The starting design is an 83-residue helical minibinder that lays its first and third helices against the β-strands of its target, the cation tolerance protein CutA.

Target sequence: MTMLFILTMVPKGKSDELSRKIVEEKLAGCSLIVNLQDSKFFWEGKLTHEKEDLIIFKTLEKNSEKIFKRIKELHPYETPFIGQIKLDKTNTEYENWLREVIG

Starting binder sequence: HSSSSSSVSPAQKFQRREKLEALKIIVEVLEKQLKGNMTPDFERYVREFRRAARRVEENDDYSDENEEELEDLFSGILQEALQ

A model of the two together, with the target as the first chain:
């Protein structure tokens, strides 16, 4: 069973609620928050600068479809970025821990 | 604005170490995906990020100041990768 990083970006201050719900629902074993500097994006046809947070979820491949769907449902953006990184190898002890936490 | 006087707890240090390992993996993935199409700014941010990461790891110095620097450099990498 392969470990995944699931990545998404939210407005600054919105990361705690989303990350808590995903972990509480056992869709991920943990989350990591990265404070980003100004993000550039278009809003109503105008280039906008906003502070964002990156959320990195650690989960298992079996949860990929569920976590994507759930992040979309909870996400403060209409069209969020949600990315997946599949790790080629994870040490067995960590994989077992993650499996136990997720259930 | 950051404060320079706070000490980092053992739990915060562990979390920051785990975060740095995750960021290093993400940087590797982005670099592979952009191979042949990296801008000079992307390459510079990656070099600076890796130099800062190495310094933090070698000195075991997961201070607020170093955490902010790593996050700033990673933000630059991500911004360049998403252009």
């Amino acid at each position: 069973m392969t470990m995944l990083f699931i990545l998404t970006m939210v407005p600054k201050g919105k990361s705690d609620e989303l990350s808590r719900k995903i972990v509480e629902e056992k869709l991920a074993g943990c989350s990591l928050i990265v404070n980003l500097q100004d993000s550039k994006f278009f809003w109503e046809g105008k280039l906008t600068h906003e502070k964002e947070d990156l959320i990195i979820f650690k989960t298992l491949e079996k949860n990929s479809e569920k976590i994507f769907k759930r992040i979309k449902e909870l996400h403060p953006y209409e069209t969020p970025f949600i990315g997946q990184i599949k790790l080629d190898k994870t040490n067995t002890e960590y994989e077992n821990w993650l499996r136990e936490v997720i259930g | 604005h950051s404060s320079s006087s706070s000490s980092v707890s053992p739990a915060q240090k562990f979390q920051r170490r785990e975060k740095l390992e995750a960021l290093k993996i993400i940087v590797e993935v982005l670099e592979k995906q952009l191979k042949g199409n990296m801008t000079p700014d992307f390459e510079r941010y990656v070099r600076e990020f890796r130099r800062a990461a190495r310094r933090v790891e070698e000195n075991d110095d997961y201070s607020d100041e170093n955490e902010e620097e790593l996050e700033d450099l990673f933000s630059g990498i991500l911004q360049e990768a998403l252009q």

All structures and outcomes here are computed, and none has been confirmed by experiment.

On binder helix 1, A22, I25, I26 and V29 cover a hydrophobic patch formed by target F5, I56, I85 and L87. Binder E18 forms a salt bridge with target K58, and binder K19 hydrogen-bonds to the backbone of target I33. On helix 3, E71, D72 and S75 hydrogen-bond to target N35 and Q37, while binder F74 and L78 rest on target L54 and L36. Each variant adds binder mutations to the parent, the best design so far.

With V29D+F74H, affinity for the target will probably fall sharply. Binder D29 still meets target I85, but puts a charge against a nonpolar side chain, and H74 keeps little of the phenylalanine's contact with target L54. Both mutations make hydrophobic contacts more polar, so either could be responsible.

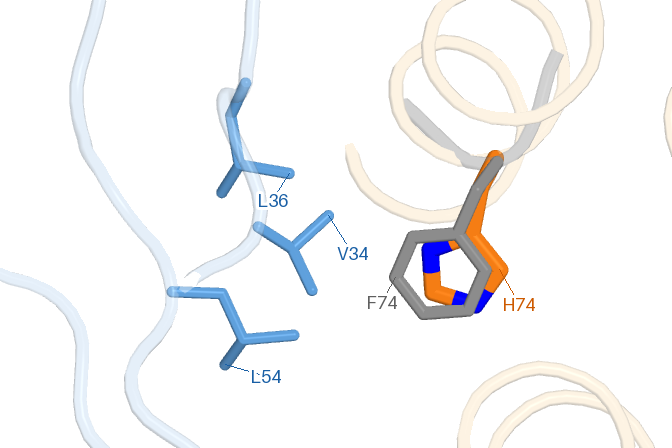
F74H is shown near target V34, L36 and L54, with the old side chain gray, the new one orange and target residues blue. These views use one predicted model apiece and draw its polar contacts as dashes; only those that persist from model to model count as bonds in the text.

Calculations indicate that K19M disfavors complex formation. Methionine lies along target L32, I33 and V34, but its side chain cannot donate lysine's hydrogen bond to the I33 backbone. Binder E71 and D72 also lose hydrogen bonds. The extra packing apparently does not repay these polar losses.

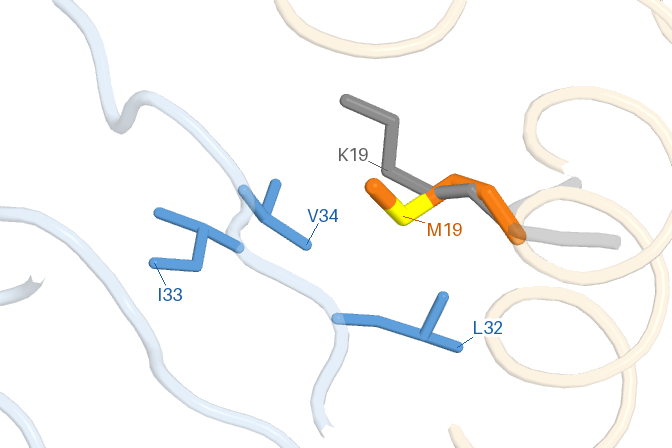
K19M is shown beside target L32, I33 and V34.

When evaluated, Q15Y helps predicted binding. Glutamine has no consistent partner on the target, whereas tyrosine rests against target L32 and hydrogen-bonds to the I33 backbone. A ring tipped with a hydroxyl seems well suited to a strand that offers both nonpolar surface and an available backbone group. This variant becomes the parent.

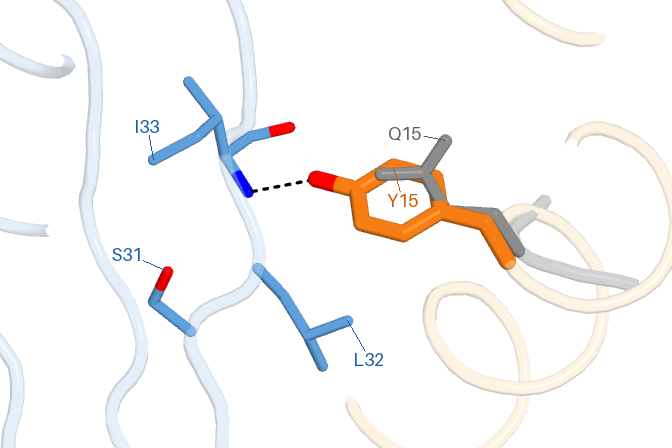
Q15Y is shown beside target S31, L32 and I33.

With Y15D+E71N, affinity is expected to drop steeply. The short aspartate gives up the tyrosine's contacts. In the parent, binder E71 lies against target V34 and N35 and hydrogen-bonds to the latter, but asparagine only grazes this strand. Both helices lose an attachment, which may explain the size of the drop.

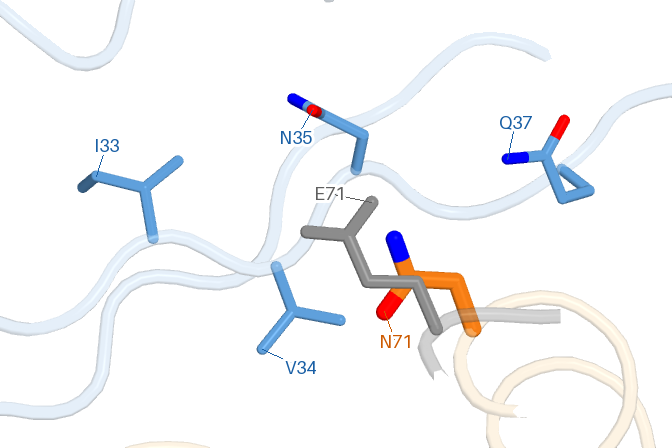
E71N is shown with target I33, V34, N35 and Q37.

Modelling indicates that A22L+E71Q strongly disfavors the complex. The binder cannot be placed reliably, so there are no new contacts to interpret. Leucine might crowd target F5, or glutamine might disturb the bonds to target N35, but both ideas are conjecture.

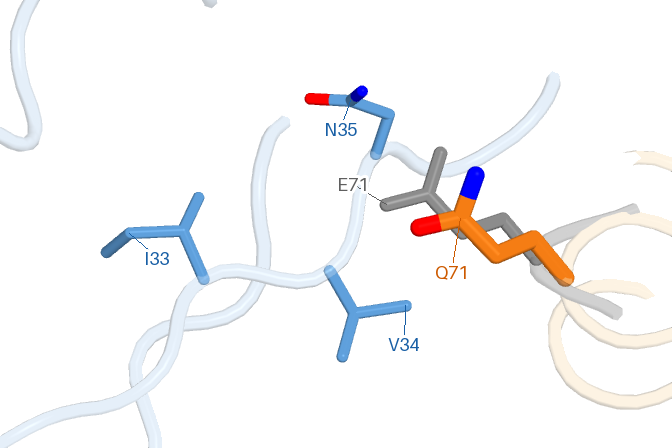
E71Q is shown with target I33, V34 and N35.

A22I+L82F badly hurts computed binding. Binder A22 touches only target F5, while isoleucine also reaches L32, I56 and K58. At the end of helix 3, L82F trades a glancing contact with target M9 for one with target F81. More contact need not mean a better fit, although this pair cannot show which mutation is costly.

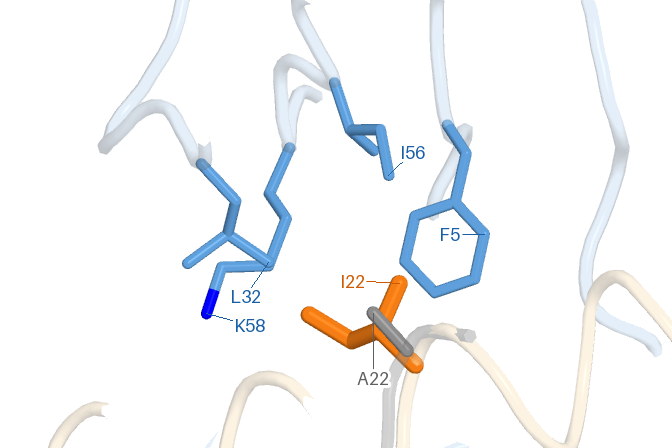
A22I is shown among target F5, L32, I56 and K58.

With E18R+L82G, affinity will probably decrease. Arginine removes the salt bridge and sets a positive charge near target K58, while glycine loses the faint contact with target M9. Charge reversal is the likelier cause, though it is not isolated here.

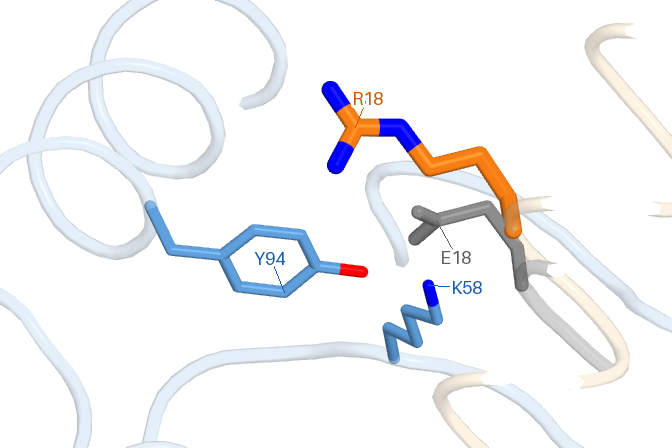
E18R is shown near target K58 and Y94.

Calculations find F74L roughly neutral toward complex formation. Leucine settles on target V34 instead of L54, and binder L23 also comes to rest on target V34. Another hydrophobic side chain can apparently serve here, but without a gain the parent keeps F74.

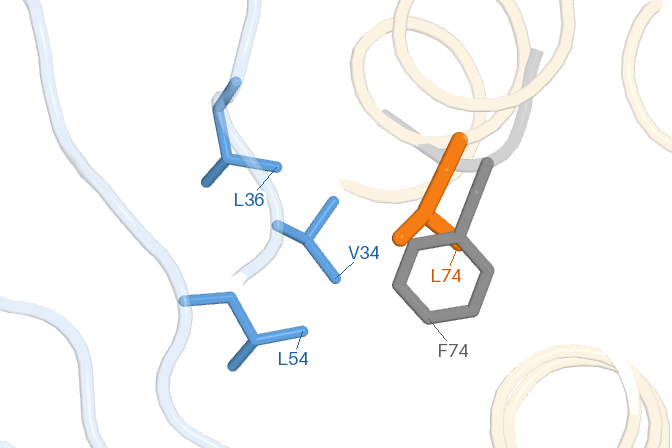
F74L is shown with target V34, L36 and L54.

I25S+I26S greatly weakens predicted binding. Binder S25 retains target F5 but loses L87, and binder S26 only brushes target F5 and I85, leaving I56 behind. Small polar side chains probably cover this hydrophobic patch too poorly.

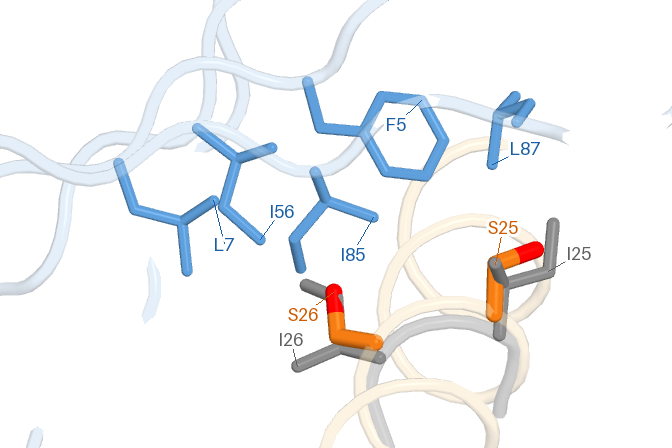
I25S and I26S are shown with target F5, L7, I56, I85 and L87.

With I26V+S75T, affinity will probably stay about the same. Valine keeps target I85 and exchanges F5 and I56 for L7. Threonine preserves serine's hydrogen bond to the target Q37 backbone, though it loses contact with L36. Both mutations conserve the local chemistry, and neither is carried forward.

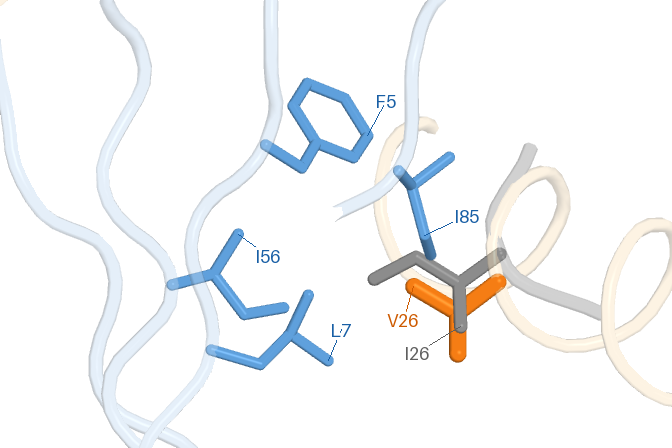
I26V is shown with target F5, L7, I56 and I85.

In the calculations, A22I alone disfavors the complex. Isoleucine again extends beyond target F5 to L32, I56 and K58, and binder E18 loses its salt bridge to that lysine. Alanine may suit this position because it leaves room for the charged pair. The larger loss with A22I+L82F suggests that L82F carries a cost in that pairing.

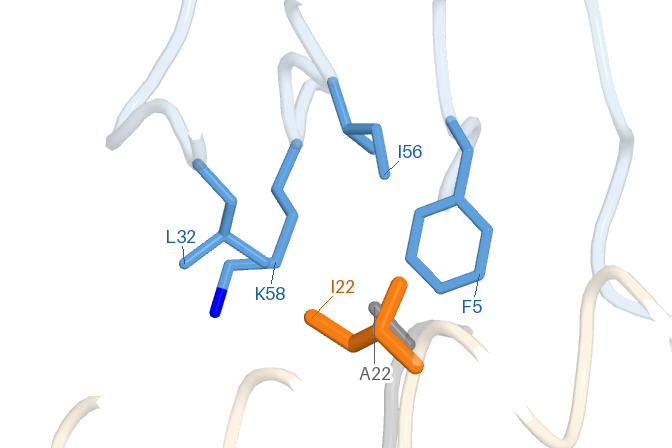
A22I is shown beside target F5, L32, I56 and K58.

V29I+F74K severely hurts modelled binding. No trustworthy arrangement of the complex emerges, so contacts cannot explain the result. Placing lysine where phenylalanine meets target L54 is the harsher chemical change, but extra bulk against target I85 could also matter.

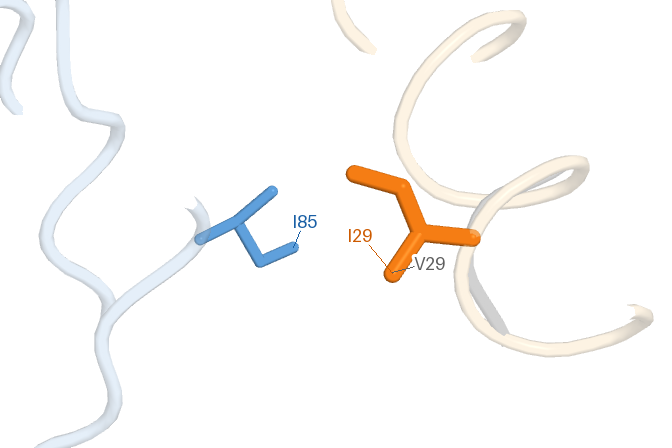
V29I is shown near target I85, with the variant superimposed on the parent's pose.

With E71D, affinity is expected to change little. Aspartate keeps the contact with target V34 and the hydrogen bond to the N35 backbone, although its other contacts with N35 lapse. Binder L23 gains packing against target V34, while binder S75 loses packing against target Q37. The shorter acid seems adequate, and the parent stays as it is.

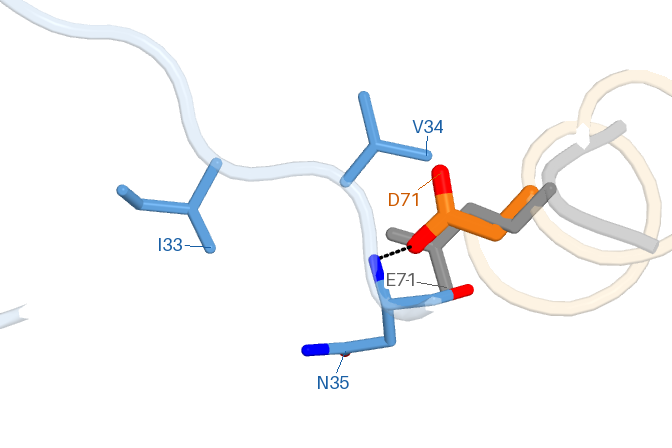
E71D is shown with target I33, V34 and N35.

Calculations indicate that I26V alone is about neutral toward complex formation. As before, the side chain shifts from target F5 and I56 toward L7 while holding I85. The patch appears to accept a slightly smaller β-branched residue. The parent retains I26.

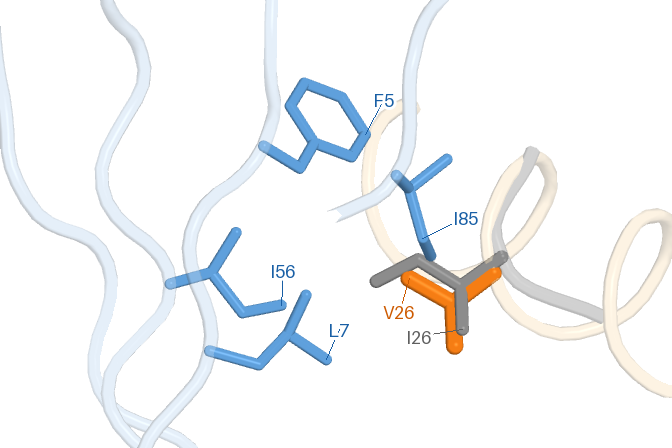
I26V is shown among target F5, L7, I56 and I85.

L23M+A52L improves predicted binding. Binder L23 only skims target V34 and I56, whereas the longer, flexible methionine sits against V34, which binder F74 now contacts too. Position 52, on binder helix 2, has no lasting target contact before or after. Closer packing around target V34 is a plausible explanation, but an indirect contribution from A52L cannot be excluded. Both mutations join Q15Y in the new parent.

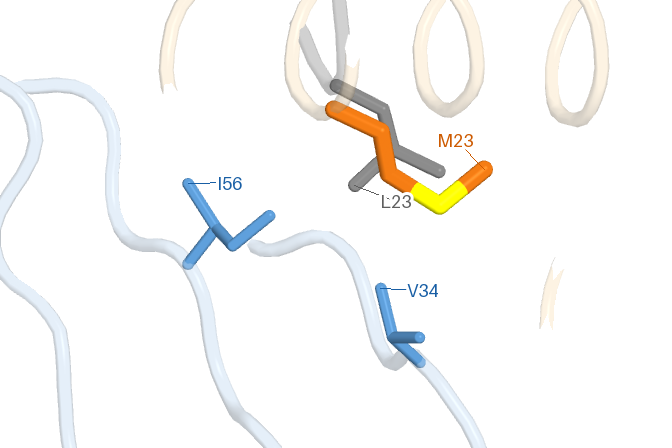
L23M is shown with target V34 and I56.

With I26L, affinity will probably decline. In this parent, isoleucine touches target L7 and I56, and leucine touches the same residues, so the contacts do not explain the loss. The position of the side chain's branch may affect the fit.

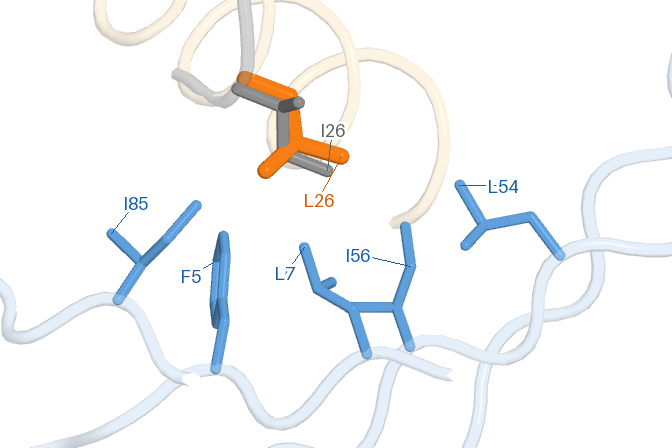
I26L is shown with target F5, L7, L54, I56 and I85.

Modelling indicates that I26F strongly disfavors the complex. The ring keeps target L7 and reaches L54 and I85, but loses I56. Elsewhere, binder K19 gains packing against target I33, binder Q79 hydrogen-bonds to the target D38 backbone, and binder D72 loses packing against target Q37. These scattered changes suggest that the ring is too bulky to fit without shifting the interface.

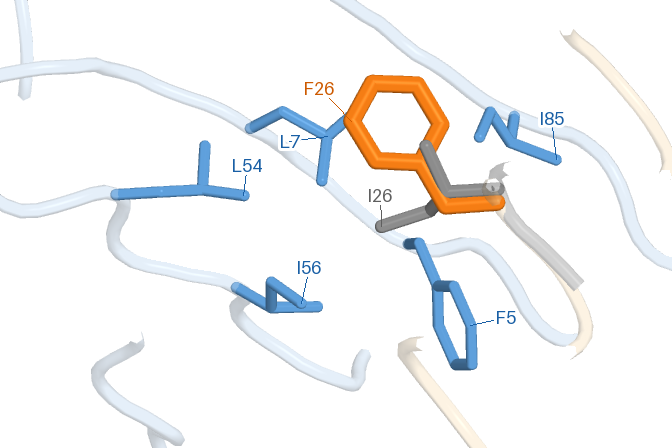
I26F is shown with target F5, L7, L54, I56 and I85.

Evaluated alone, E18R hurts predicted binding. The salt bridge to target K58 gives way to marginal contacts with target L32 and K58. With no accompanying mutation, this supports the inference that position 18 benefits from a negative charge opposite the lysine.

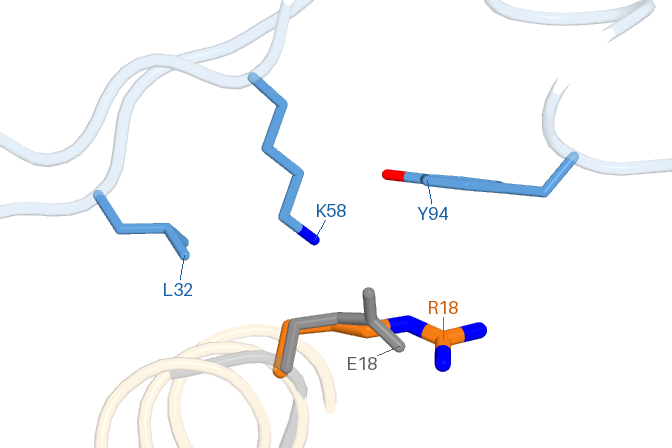
E18R is shown near target L32, K58 and Y94.

The best design overall is Q15Y+L23M+A52L, which is predicted to bind better than the starting design and has a confidently modelled interface.

Final binder sequence: HSSSSSSVSPAQKFYRREKLEAMKIIVEVLEKQLKGNMTPDFERYVREFRRLARRVEENDDYSDENEEELEDLFSGILQEALQ

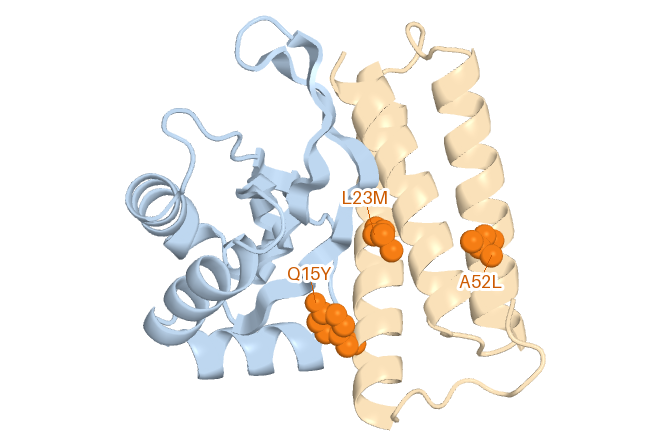
The whole final complex is shown with the target pale blue, the binder pale orange and the side chains that differ from the start as orange spheres.

Against CutA, the predictions favor a binder that combines closely fitted hydrophobic packing with hydrogen bonds along the target strand from I33 to Q37. On binder helix 1, they favor tyrosine at 15 and lysine at 19 for the target I33 backbone, and glutamate at 18 opposite target K58. The hydrophobic face does best with a small residue at 22 and a β-branched isoleucine or valine at 26, with nonpolar I25 and V29 retained. Methionine at 23, facing target V34, is favored in company with leucine at 52.

On binder helix 3, the predictions accept either acid at 71 and either phenylalanine or leucine at 74, while D72, S75 and L78 complete the contacts with target L36 and Q37. They disfavor charge reversal at binder position 18, methionine at 19, added bulk at 22, and leucine or phenylalanine at 26. They also argue against amides at 71 and polar or charged residues at 25, 26, 29 and 74, although that evidence comes only from paired mutations.